# Fitting a nanobody to a helix and a strand on a homing endonuclease

A site that mixes greasy side chains, charges and exposed backbone poses a chemical problem: a binder must cover the nonpolar surface without leaving polar groups stranded away from water. The target here, a homing endonuclease LAGLIDADG domain-containing protein from Enterococcus, offered such a site to a nanobody. All structures and binding outcomes below were computed rather than measured.

Target sequence: MGLKLSEQERKIATILSTGVVYTIIIDSSVDCQDPSKQNKLHKLGVWKYFNGKKNKGTLTSTLSKNELLDKLEFIFGKNMISLKKSNGSPFQGLPI

Starting nanobody: QVQLVESGGGLVQAGGSLRLSCGASGTNSLPVTDGWYRQASGKQRELVASIRMSGLTNYADSVKGRFTISRDNAKNTVYLQMNSLKPEDTAVYYCKAERIKNFLIRDYWGQGTQVTVSS

Computed backbone of the complex, before any changes:
Amino acid sequence: MGLKLSEQERKIATILSTGVVYTIIIDSSVDCQDPSKQNKLHKLGVWKYFNGKKNKGTLTSTLSKNELLDKLEFIFGKNMISLKKSNGSPFQGLPI
Amino acid sequence: QVQLVESGGGLVQAGGSLRLSCGASGTNSLPVTDGWYRQASGKQRELVASIRMSGLTNYADSVKGRFTISRDNAKNTVYLQMNSLKPEDTAVYYCKAERIKNFLIRDYWGQGTQVTVSS
């Protein structure tokens, strides 16, 4: 059976193939798992959290660093976000 | 949930070859990146090879030219062809799979398969 992709899955695949990987740290005072914010966060790209940590991980996005920072700070507050462009894939070099 | 099952490990003489397989089962998850890690006794686990959704591969310097990662999407199986094996390749080899659902990537690991290369 071949892989058939929904519209959402096609959008995700495009982000993963063309986007930039960012390392992200969100201030521990912020509830980054708040369900009311999930739709806004999904619009920014594809997320991964390191080893179950809620506030550290990666974000793969087609948006620029500045656009991402603006949108993330609108969601979580000014100065709550550390965002750094990654030189590697989310798979390579990730801690266990 | 995704479950990973490795096979193909064993004992082999230096200069020999082995092919590791990692079969993935489960639904509702889009495959992203698959790979192989290894952990020798007393050492940290290290990336050996990975293959992305696009087919792009990456290898540790110590295995370039000797190991080949490949993926059969129809069988949801990832392979590691290991040629020209050296005693230094002796380790437990772990399959790792990245799967995505609802814009969130999750990691899955196999139980490991022992590869022992005798001199």
């Amino acid at each position: 059976m071949g892989l058939k992709l929904s519209e959402q899955e096609r959008k995700i695949a495009t982000i993963l193939s063309t986007g930039v990987v960012y390392t992200i740290i969100i201030d521990s005072s912020v509830d980054c798992q708040d369900p009311s914010k999930q739709n806004k966060l999904h619009k920014l790209g594809v997320w991964k959290y390191f080893n179950g940590k809620k506030n550290k991980g990666t974000l793969t996005s087609t948006l620029s660093k500045n656009e991402l920072l603006d949108k993330l700070e609108f969601i979580f507050g000014k100065n709550m976000i550390s965002l750094k462009k990654s030189n590697g894939s989310p798979f390579q070099g990730l801690p266990i | 949930q995704v479950q990973l099952v490795e096979s193909g490990g064993g004992l082999v003489q230096a200069g020999g070859s082995l092919r590791l397989s990692c079969g993935a089962s489960g639904t509702n998850s889009l495959p992203v990146t698959d790979g192989w890690y290894r952990q020798a006794s007393g050492k940290q686990r290290e990336l050996v090879a990975s293959i992305r959704m696009s087919g792009l591969t990456n290898y540790a310097d110590s295995v370039k030219g000797r190991f080949t990662i490949s993926r059969d999407n129809a069988k949801n199986t990832v392979y590691l062809q290991m040629n020209s094996l050296k005693p230094e390749d002796t380790a437990v080899y772990y399959c790792k799979a990245e799967r995505i659902k609802n814009f969130l990537i999750r990691d899955y690991w196999g139980q490991g398969t022992q590869v022992t290369v005798s001199s």

Numbering runs sequentially along each chain and follows no antibody scheme. The target's site included a helix bearing I12, I15 and L16, a strand from V46 to Y49, and a terminal loop from P90 to I96. The binder's CDR3 paired with the strand through backbone hydrogen bonds from its F103 and I105 to target W47, while its E98 and D107 formed salt bridges with target K48. CDR1 and CDR2 touched the helix and target F91. Each variant was compared with the baseline, meaning the best design up to that point.

## 1. D34Y/N102H

With D34Y/N102H, the binder was expected to bind far less tightly than the starting design. Binder D34 had lacked a steady target contact, while N102 had made a backbone hydrogen bond to target H42. The variant could not be placed reliably on the target, so the contacts did not reveal which new ring was at fault.

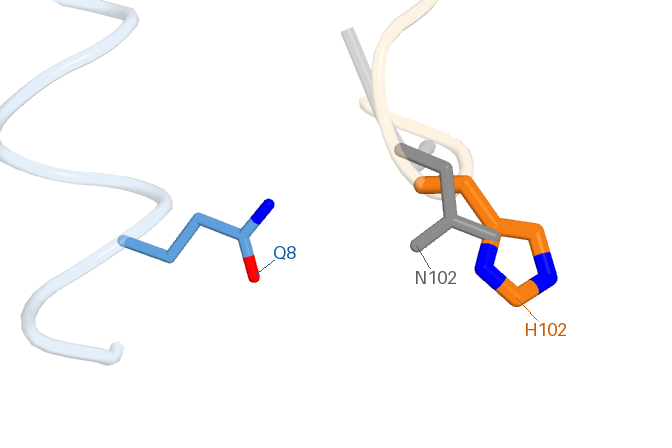
N102H near target Q8, with the old side chain gray, the new one orange and target residues blue. These views use one predicted model apiece and draw its polar contacts as dashes; the text goes by what most predictions agree on, which may be fewer bonds.

## 2. D34E/I100T

In the D34E/I100T variant, the binder's predicted hold on the target was stronger. Binder position 34 still made no steady contact, and T100 rested against target I12 as isoleucine had. Elsewhere, binder M53 reached target L16, and binder N102 gained a hydrogen bond to target Q8. Threonine keeps isoleucine's β-branch in a smaller side chain, which may have let its neighbours settle closer, although neither substitution was tested alone. Both entered the baseline.

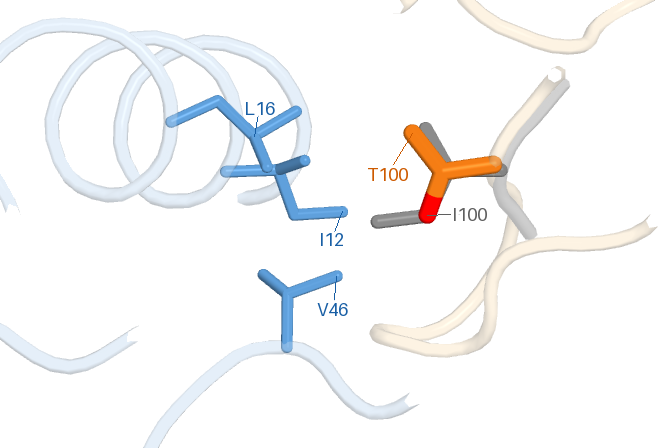
I100T with target I12, L16 and V46.

## 3. L104F/I105Y

With L104F/I105Y in place, the binder was predicted to fall far short of the baseline. Binder L104 had lain against target W47 and Y49, and binder I105 against target V46 and K48, on opposite faces of the strand. No dependable arrangement emerged for the variant. Aromatic bulk at one or both positions may have disrupted the strand pairing.

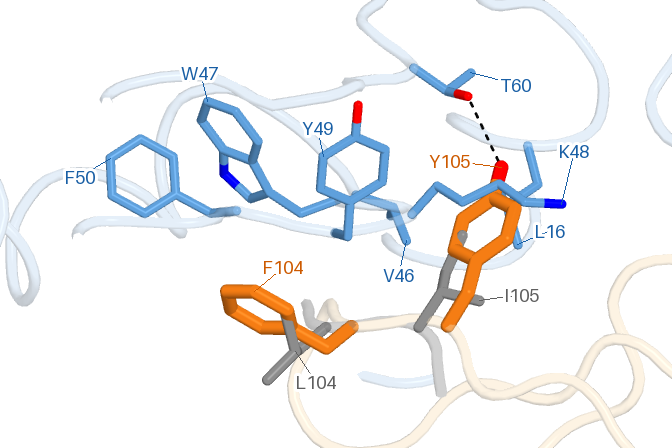
L104F/I105Y beside target V46, W47, K48 and Y49.

## 4. L30K/E98D

Carrying L30K/E98D, the binder was modelled as binding much worse than the baseline. In CDR1, K30 formed a salt bridge with target E9 but gave up leucine's contact with target I12. Binder D98 kept the bridge to target K48 and touched target F91. The binder shifted, gaining some contacts, but its M53 left target A13 and L16 and its T100 left target I12. The new charge pair apparently could not repay the lost nonpolar contact along the helix.

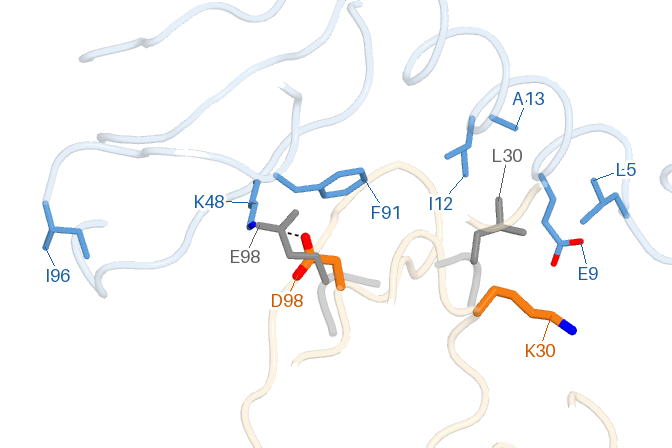
L30K/E98D with target E9, I12, K48 and F91.

## 5. T100R/I105Y

The T100R/I105Y variant was computed to be a far worse binder of the target than the baseline. Binder T100 had sat against target I12, and binder I105 against target V46 and K48, but their replacements had no trustworthy placement. Arginine brought a long, charged chain to a nonpolar spot, and I105Y had now appeared in two large losses. Either could have been responsible.

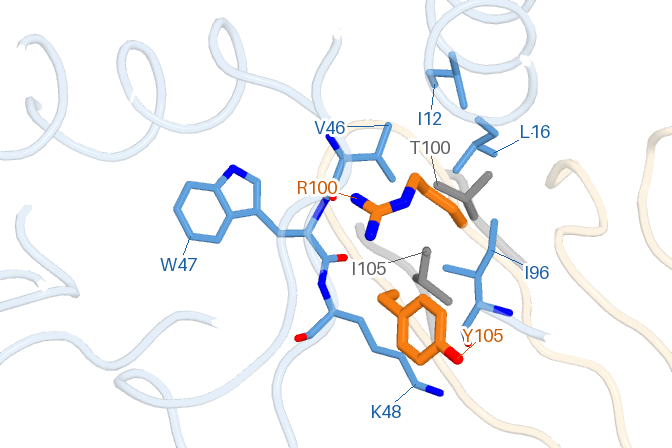
T100R/I105Y laid onto the earlier design's pose, with target I12, L16, V46 and K48.

## 6. L56I/I105E

With L56I/I105E, the binder was expected to bind much less tightly. Position 56, in CDR2, made no steady contact before or after. Binder E105 retained the backbone hydrogen bond with target W47 and added a salt bridge to target K48, but contact with target V46 disappeared and the binder shifted. This suggested that covering the valine mattered more here than pairing with the lysine, since a carboxylate is costly to remove from water.

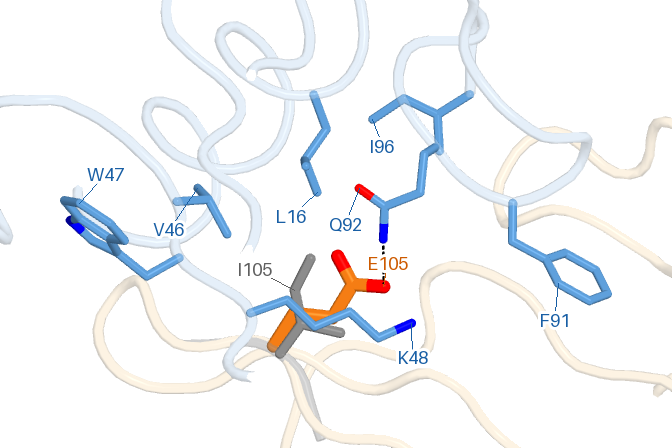
I105E among target L16, V46, W47 and K48.

## 7. F103S/I105D

In the F103S/I105D variant, the modelled hold on the target was far weaker. Binder F103 had nestled among target Q8, I12, I15, H42 and V46, while binder I105 had covered target V46 and K48. The variant's position was too uncertain to interpret. Exchanging both hydrophobic side chains for short polar ones probably removed much of what anchored CDR3.

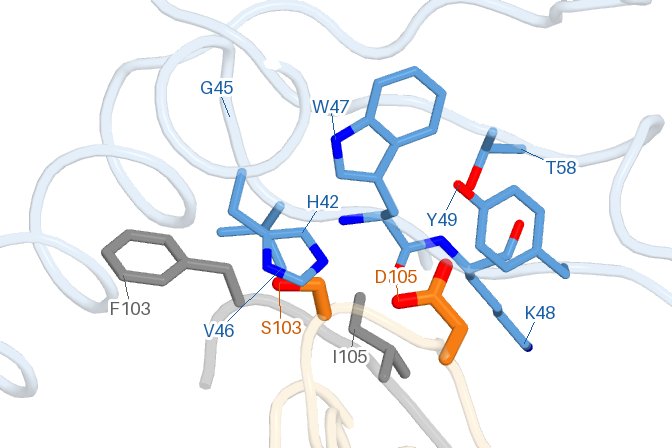
F103S/I105D laid onto the earlier design's pose, with target H42, V46, W47 and K48.

## 8. N28Q/M53T

With N28Q/M53T in place, the binder roughly matched the baseline in predicted binding. In CDR1, the longer Q28 hydrogen-bonded to target E9, which asparagine had only grazed. In CDR2, T53 lost methionine's contacts with target A13 and L16 and merely brushed target S17. Binder N58 also reached target P90, while binder T100 left target I12. Gains and losses seemed to cancel, and neither substitution was kept.

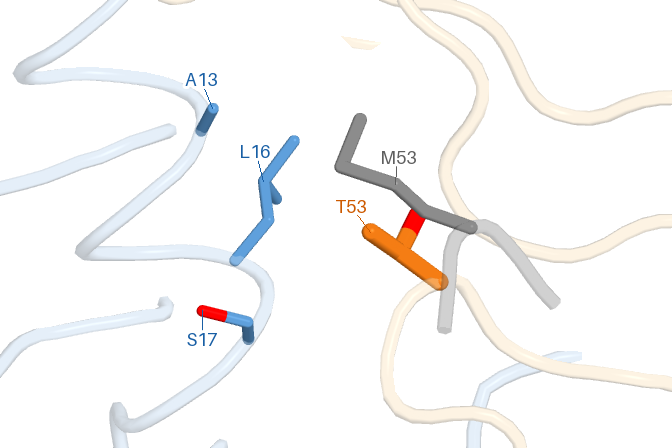
M53T beside target A13, L16 and S17.

## 9. T33G/L104Y

Carrying T33G/L104Y, the binder was predicted to bind much like the baseline. Binder position 33 went from no steady contact to a glancing one with target F91. Binder Y104 preserved leucine's contacts with target W47 and Y49, reached target H42 and hydrogen-bonded to target Q38. A ring evidently fitted here, but the extra contacts brought no clear benefit, and the baseline stood.

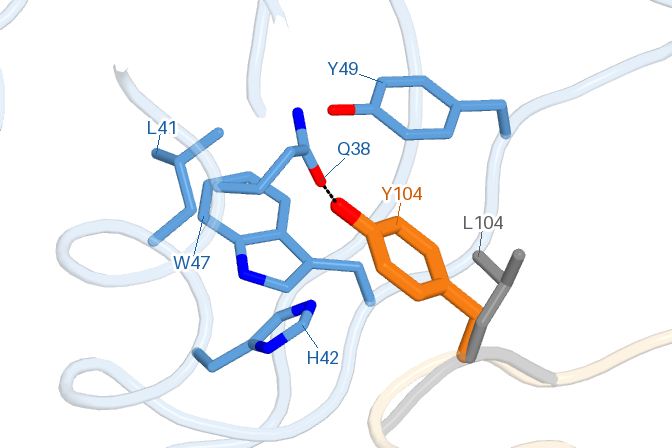
L104Y with target Q38, H42, W47 and Y49.

## 10. V32I/I105M

Against the target, V32I/I105M was a better predicted binder than the baseline. In CDR1, I32 kept valine's contact with target L16 and added target F91. Binder M105 preserved the contacts with target V46, W47 and K48 and also reached target L16. Slightly longer nonpolar side chains plausibly filled the space around that leucine better.

The binder also shifted. Its M53 moved from the helix to target I96, its S54 met target P95 and its N73 met target L3, while its L30 left target I12. Both substitutions were carried forward, with the credit undivided.

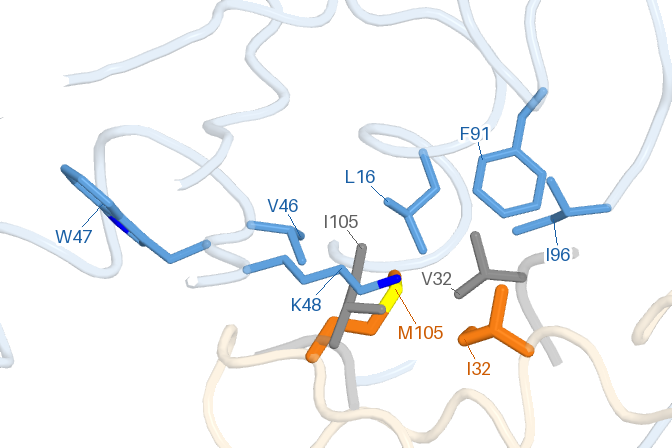
V32I/I105M with target L16, V46, K48 and F91.

## 11. P31I/T100V

With P31I/T100V, the binder was expected to bind more tightly. Binder V100 kept threonine's contact with target I12 and added target V46. Valine has threonine's shape with a methyl in place of the hydroxyl, which likely suited these nonpolar neighbours. Binder L30 regained target I12, and binder N73 left target L3. Position 31 in CDR1 had no steady contact either way, though removing proline could have relaxed the loop. Both substitutions joined the baseline.

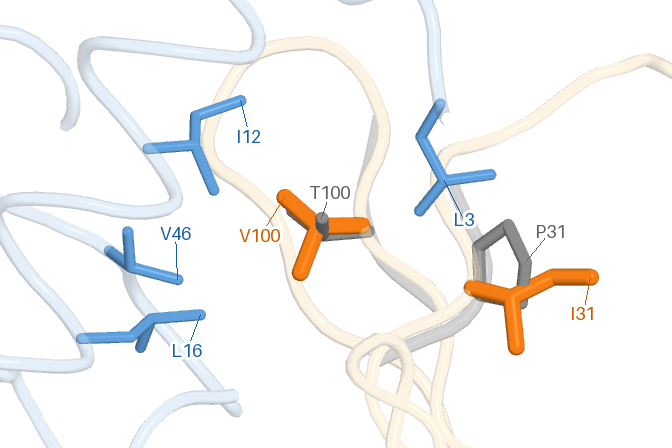
P31I/T100V with target L3, I12, L16 and V46.

## 12. T33A/F103N

In the T33A/F103N variant, the computed hold on the target was weaker. Binder position 33 only traded a faint touch on target F91 for one on target L94. Binder N103 kept the strand pairing and hydrogen-bonded to the backbone of target H42 and G45, but lost the ring's contacts with target Q8, K11, I12 and I15. The binder shifted, and CDR2 lost contacts with the target's terminal loop. The new hydrogen bonds seemed a poor exchange for packing against the helix.

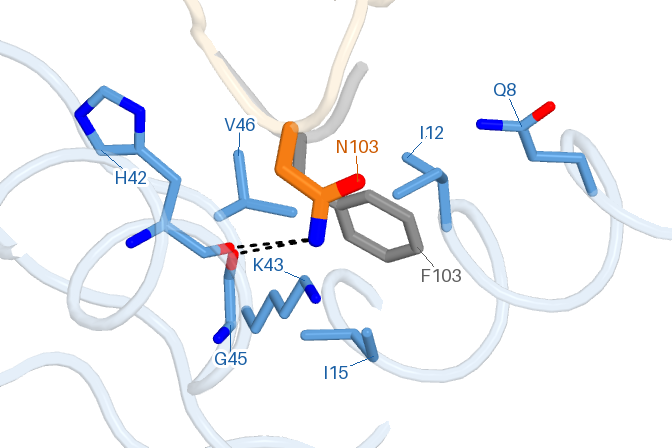
F103N among target Q8, I12, I15, H42 and G45.

## 13. I32V/F103N

With I32V/F103N in place, the binder was predicted to underperform the baseline. Binder V32 still touched target L16 but no longer target F91. Binder N103 again exchanged the ring's reach for hydrogen bonds to the backbone of target H42 and G45, while binder R52, S54 and N102 lost hydrogen bonds. A repeated loss with a different partner pointed toward F103N, though shortening residue 32 may have contributed.

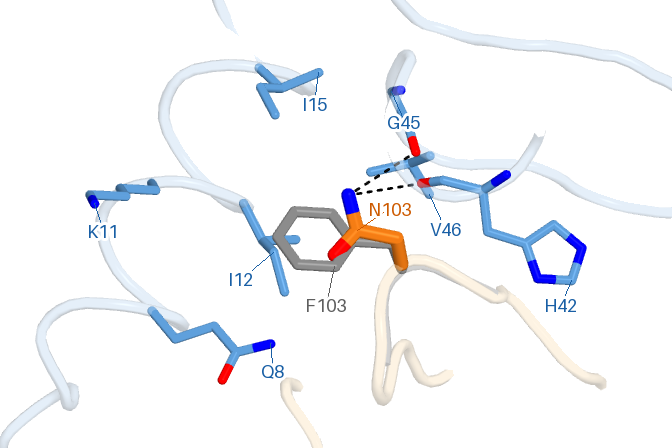
F103N with target Q8, K11, I12, I15, H42 and G45.

## 14. R52K/L104A

Carrying R52K/L104A, the binder was modelled as binding worse than the baseline. In CDR2, R52 had hydrogen-bonded to the backbone of target F91 and P95 and leaned on target F91 and I96, whereas lysine only skimmed target G93. Lysine keeps the charge but lacks arginine's flat array of hydrogen-bond donors. Binder A104, meanwhile, lost target Y49 and scarcely reached target W47. Either loss could explain the outcome.

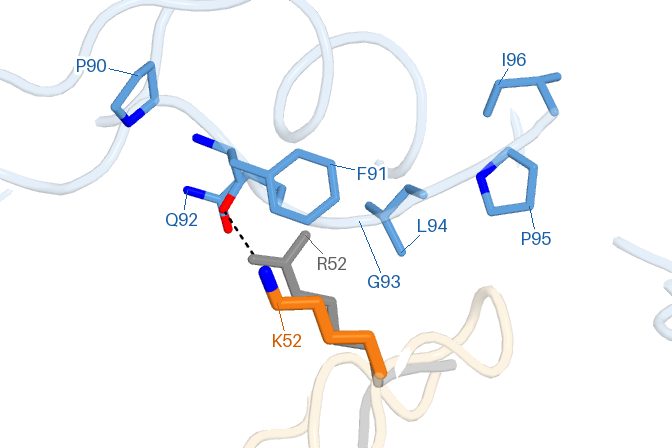
R52K beside target F91, G93, P95 and I96.

## 15. N102Q/F103V

The N102Q/F103V variant was computed to be a much worse binder of the target than the baseline. Binder Q102 lost the backbone hydrogen bond to target H42 and only grazed target Q8 and I12. Binder V103 still met target H42 and paired with target W47, but no longer reached target Q8, K11, I12 or I15. Hydrophobicity without size appeared insufficient at 103, although the change at 102 may have shared the blame.

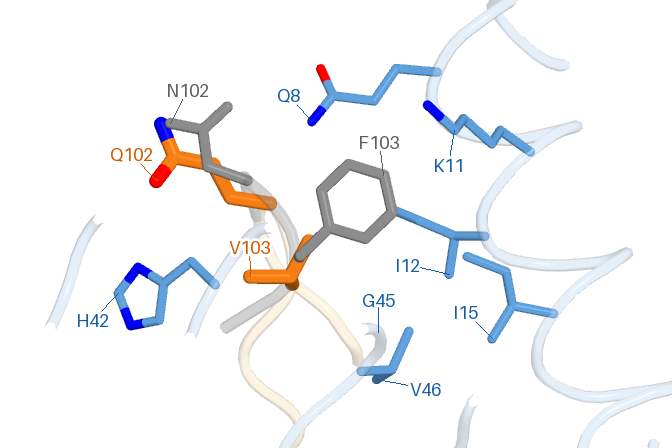
N102Q/F103V with target Q8, K11, I12, I15 and H42.

## 16. T33D/E98V

With T33D/E98V, the binder was expected to bind about as tightly as the baseline. Binder D33 brushed target F91 as threonine had, while binder V98 gave up the salt bridge to target K48 and made no steady contact. CDR2 rearranged its contacts with the target's terminal loop. The bridge appeared dispensable, perhaps because binder D107 also paired with that lysine. Neither substitution was retained.

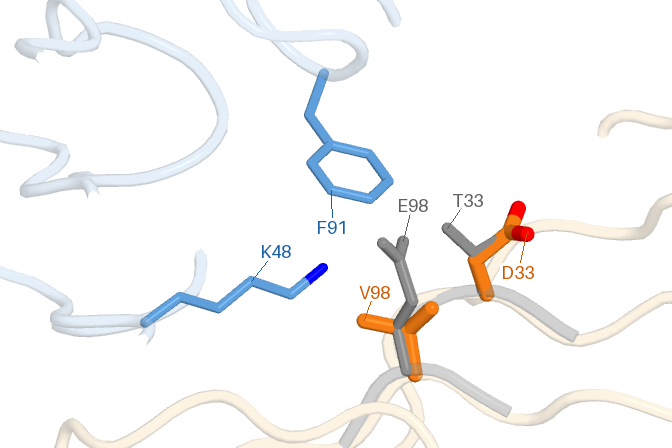
T33D/E98V with target K48 and F91.

## 17. L30V/V100L

In the L30V/V100L variant, the predicted hold on the target was far weaker. Binder L30 had touched target E9 and I12, and binder V100 had touched target I12 and V46. No credible bound arrangement was found, so the cause remained uncertain. Because the swap left the composition unchanged, length and branching around target I12 may have mattered more than overall greasiness.

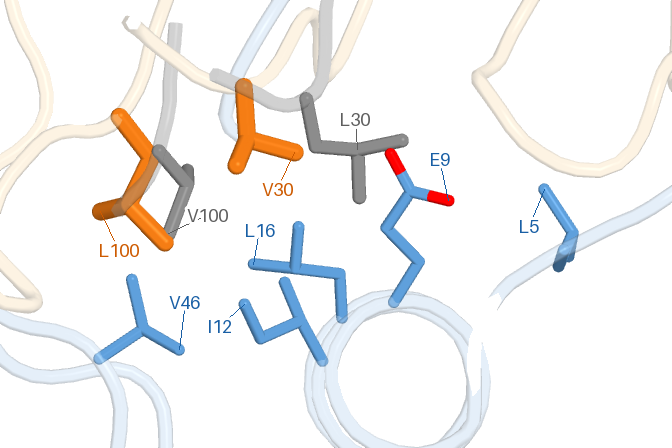
L30V/V100L with target E9, I12, L16 and V46.

## 18. I32F/L104Y

With I32F/L104Y in place, the binder fell below the baseline in predicted binding. Binder F32 touched target L16 and F91 as isoleucine had, and binder Y104 added a hydrogen bond to target Q38. However, binder L30 lost target E9, and binder R52 lost target P95 and I96. Since L104Y had been tolerated in variant 9, on an earlier baseline, the likelier cause was the ring at 32 displacing its neighbours.

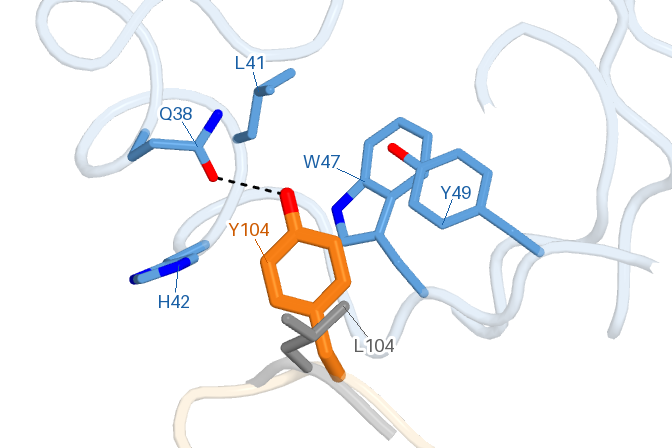
L104Y beside target Q38, W47 and Y49.

## The resulting design

The best design came from variant 11 and differed from the start by P31I/V32I/D34E/I100V/I105M. It was predicted to bind far better than the starting nanobody, with moderate confidence in the modelled interface.

Final sequence: QVQLVESGGGLVQAGGSLRLSCGASGTNSLIITEGWYRQASGKQRELVASIRMSGLTNYADSVKGRFTISRDNAKNTVYLQMNSLKPEDTAVYYCKAERVKNFLMRDYWGQGTQVTVSS

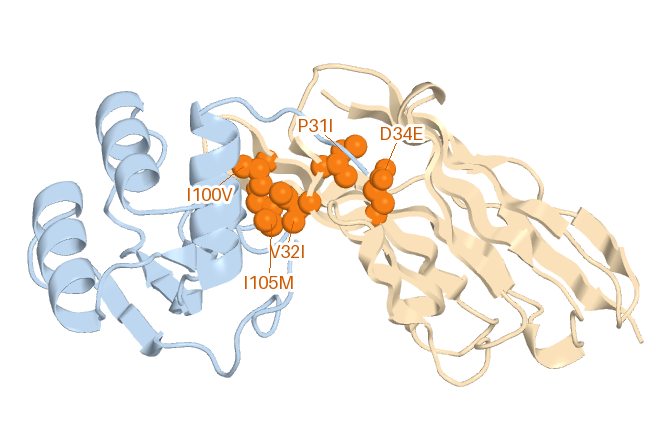
The whole final complex, with the target pale blue, the binder pale orange and side chains that differ from the start as orange spheres.

## What this target wants from a binder

Because substitutions came in pairs, preferences at single positions remained inferences. The predictions favored a CDR3 that paired its backbone with target W47 and flanked those bonds with nonpolar side chains. On the binder, that meant phenylalanine at 103 to reach the helix, flexible methionine at 105, small β-branched valine at 100, and leucine or possibly tyrosine at 104.

In CDR1, they favored leucine at 30 against target I12, and isoleucine at 32 between target L16 and F91. In CDR2, R52 and S54 held the backbone of the target's terminal loop. Binder D107 paired with target K48, while binder positions 33 and 98 appeared more forgiving.

The predictions disfavored smaller residues at binder position 103, acids or tyrosine at 105, arginine or leucine at 100, and a ring at 32. Variants that replaced binder L30, R52 or N102 also fared poorly. Above all, they argued against giving up well-fitted nonpolar contact to gain a salt bridge or hydrogen bond.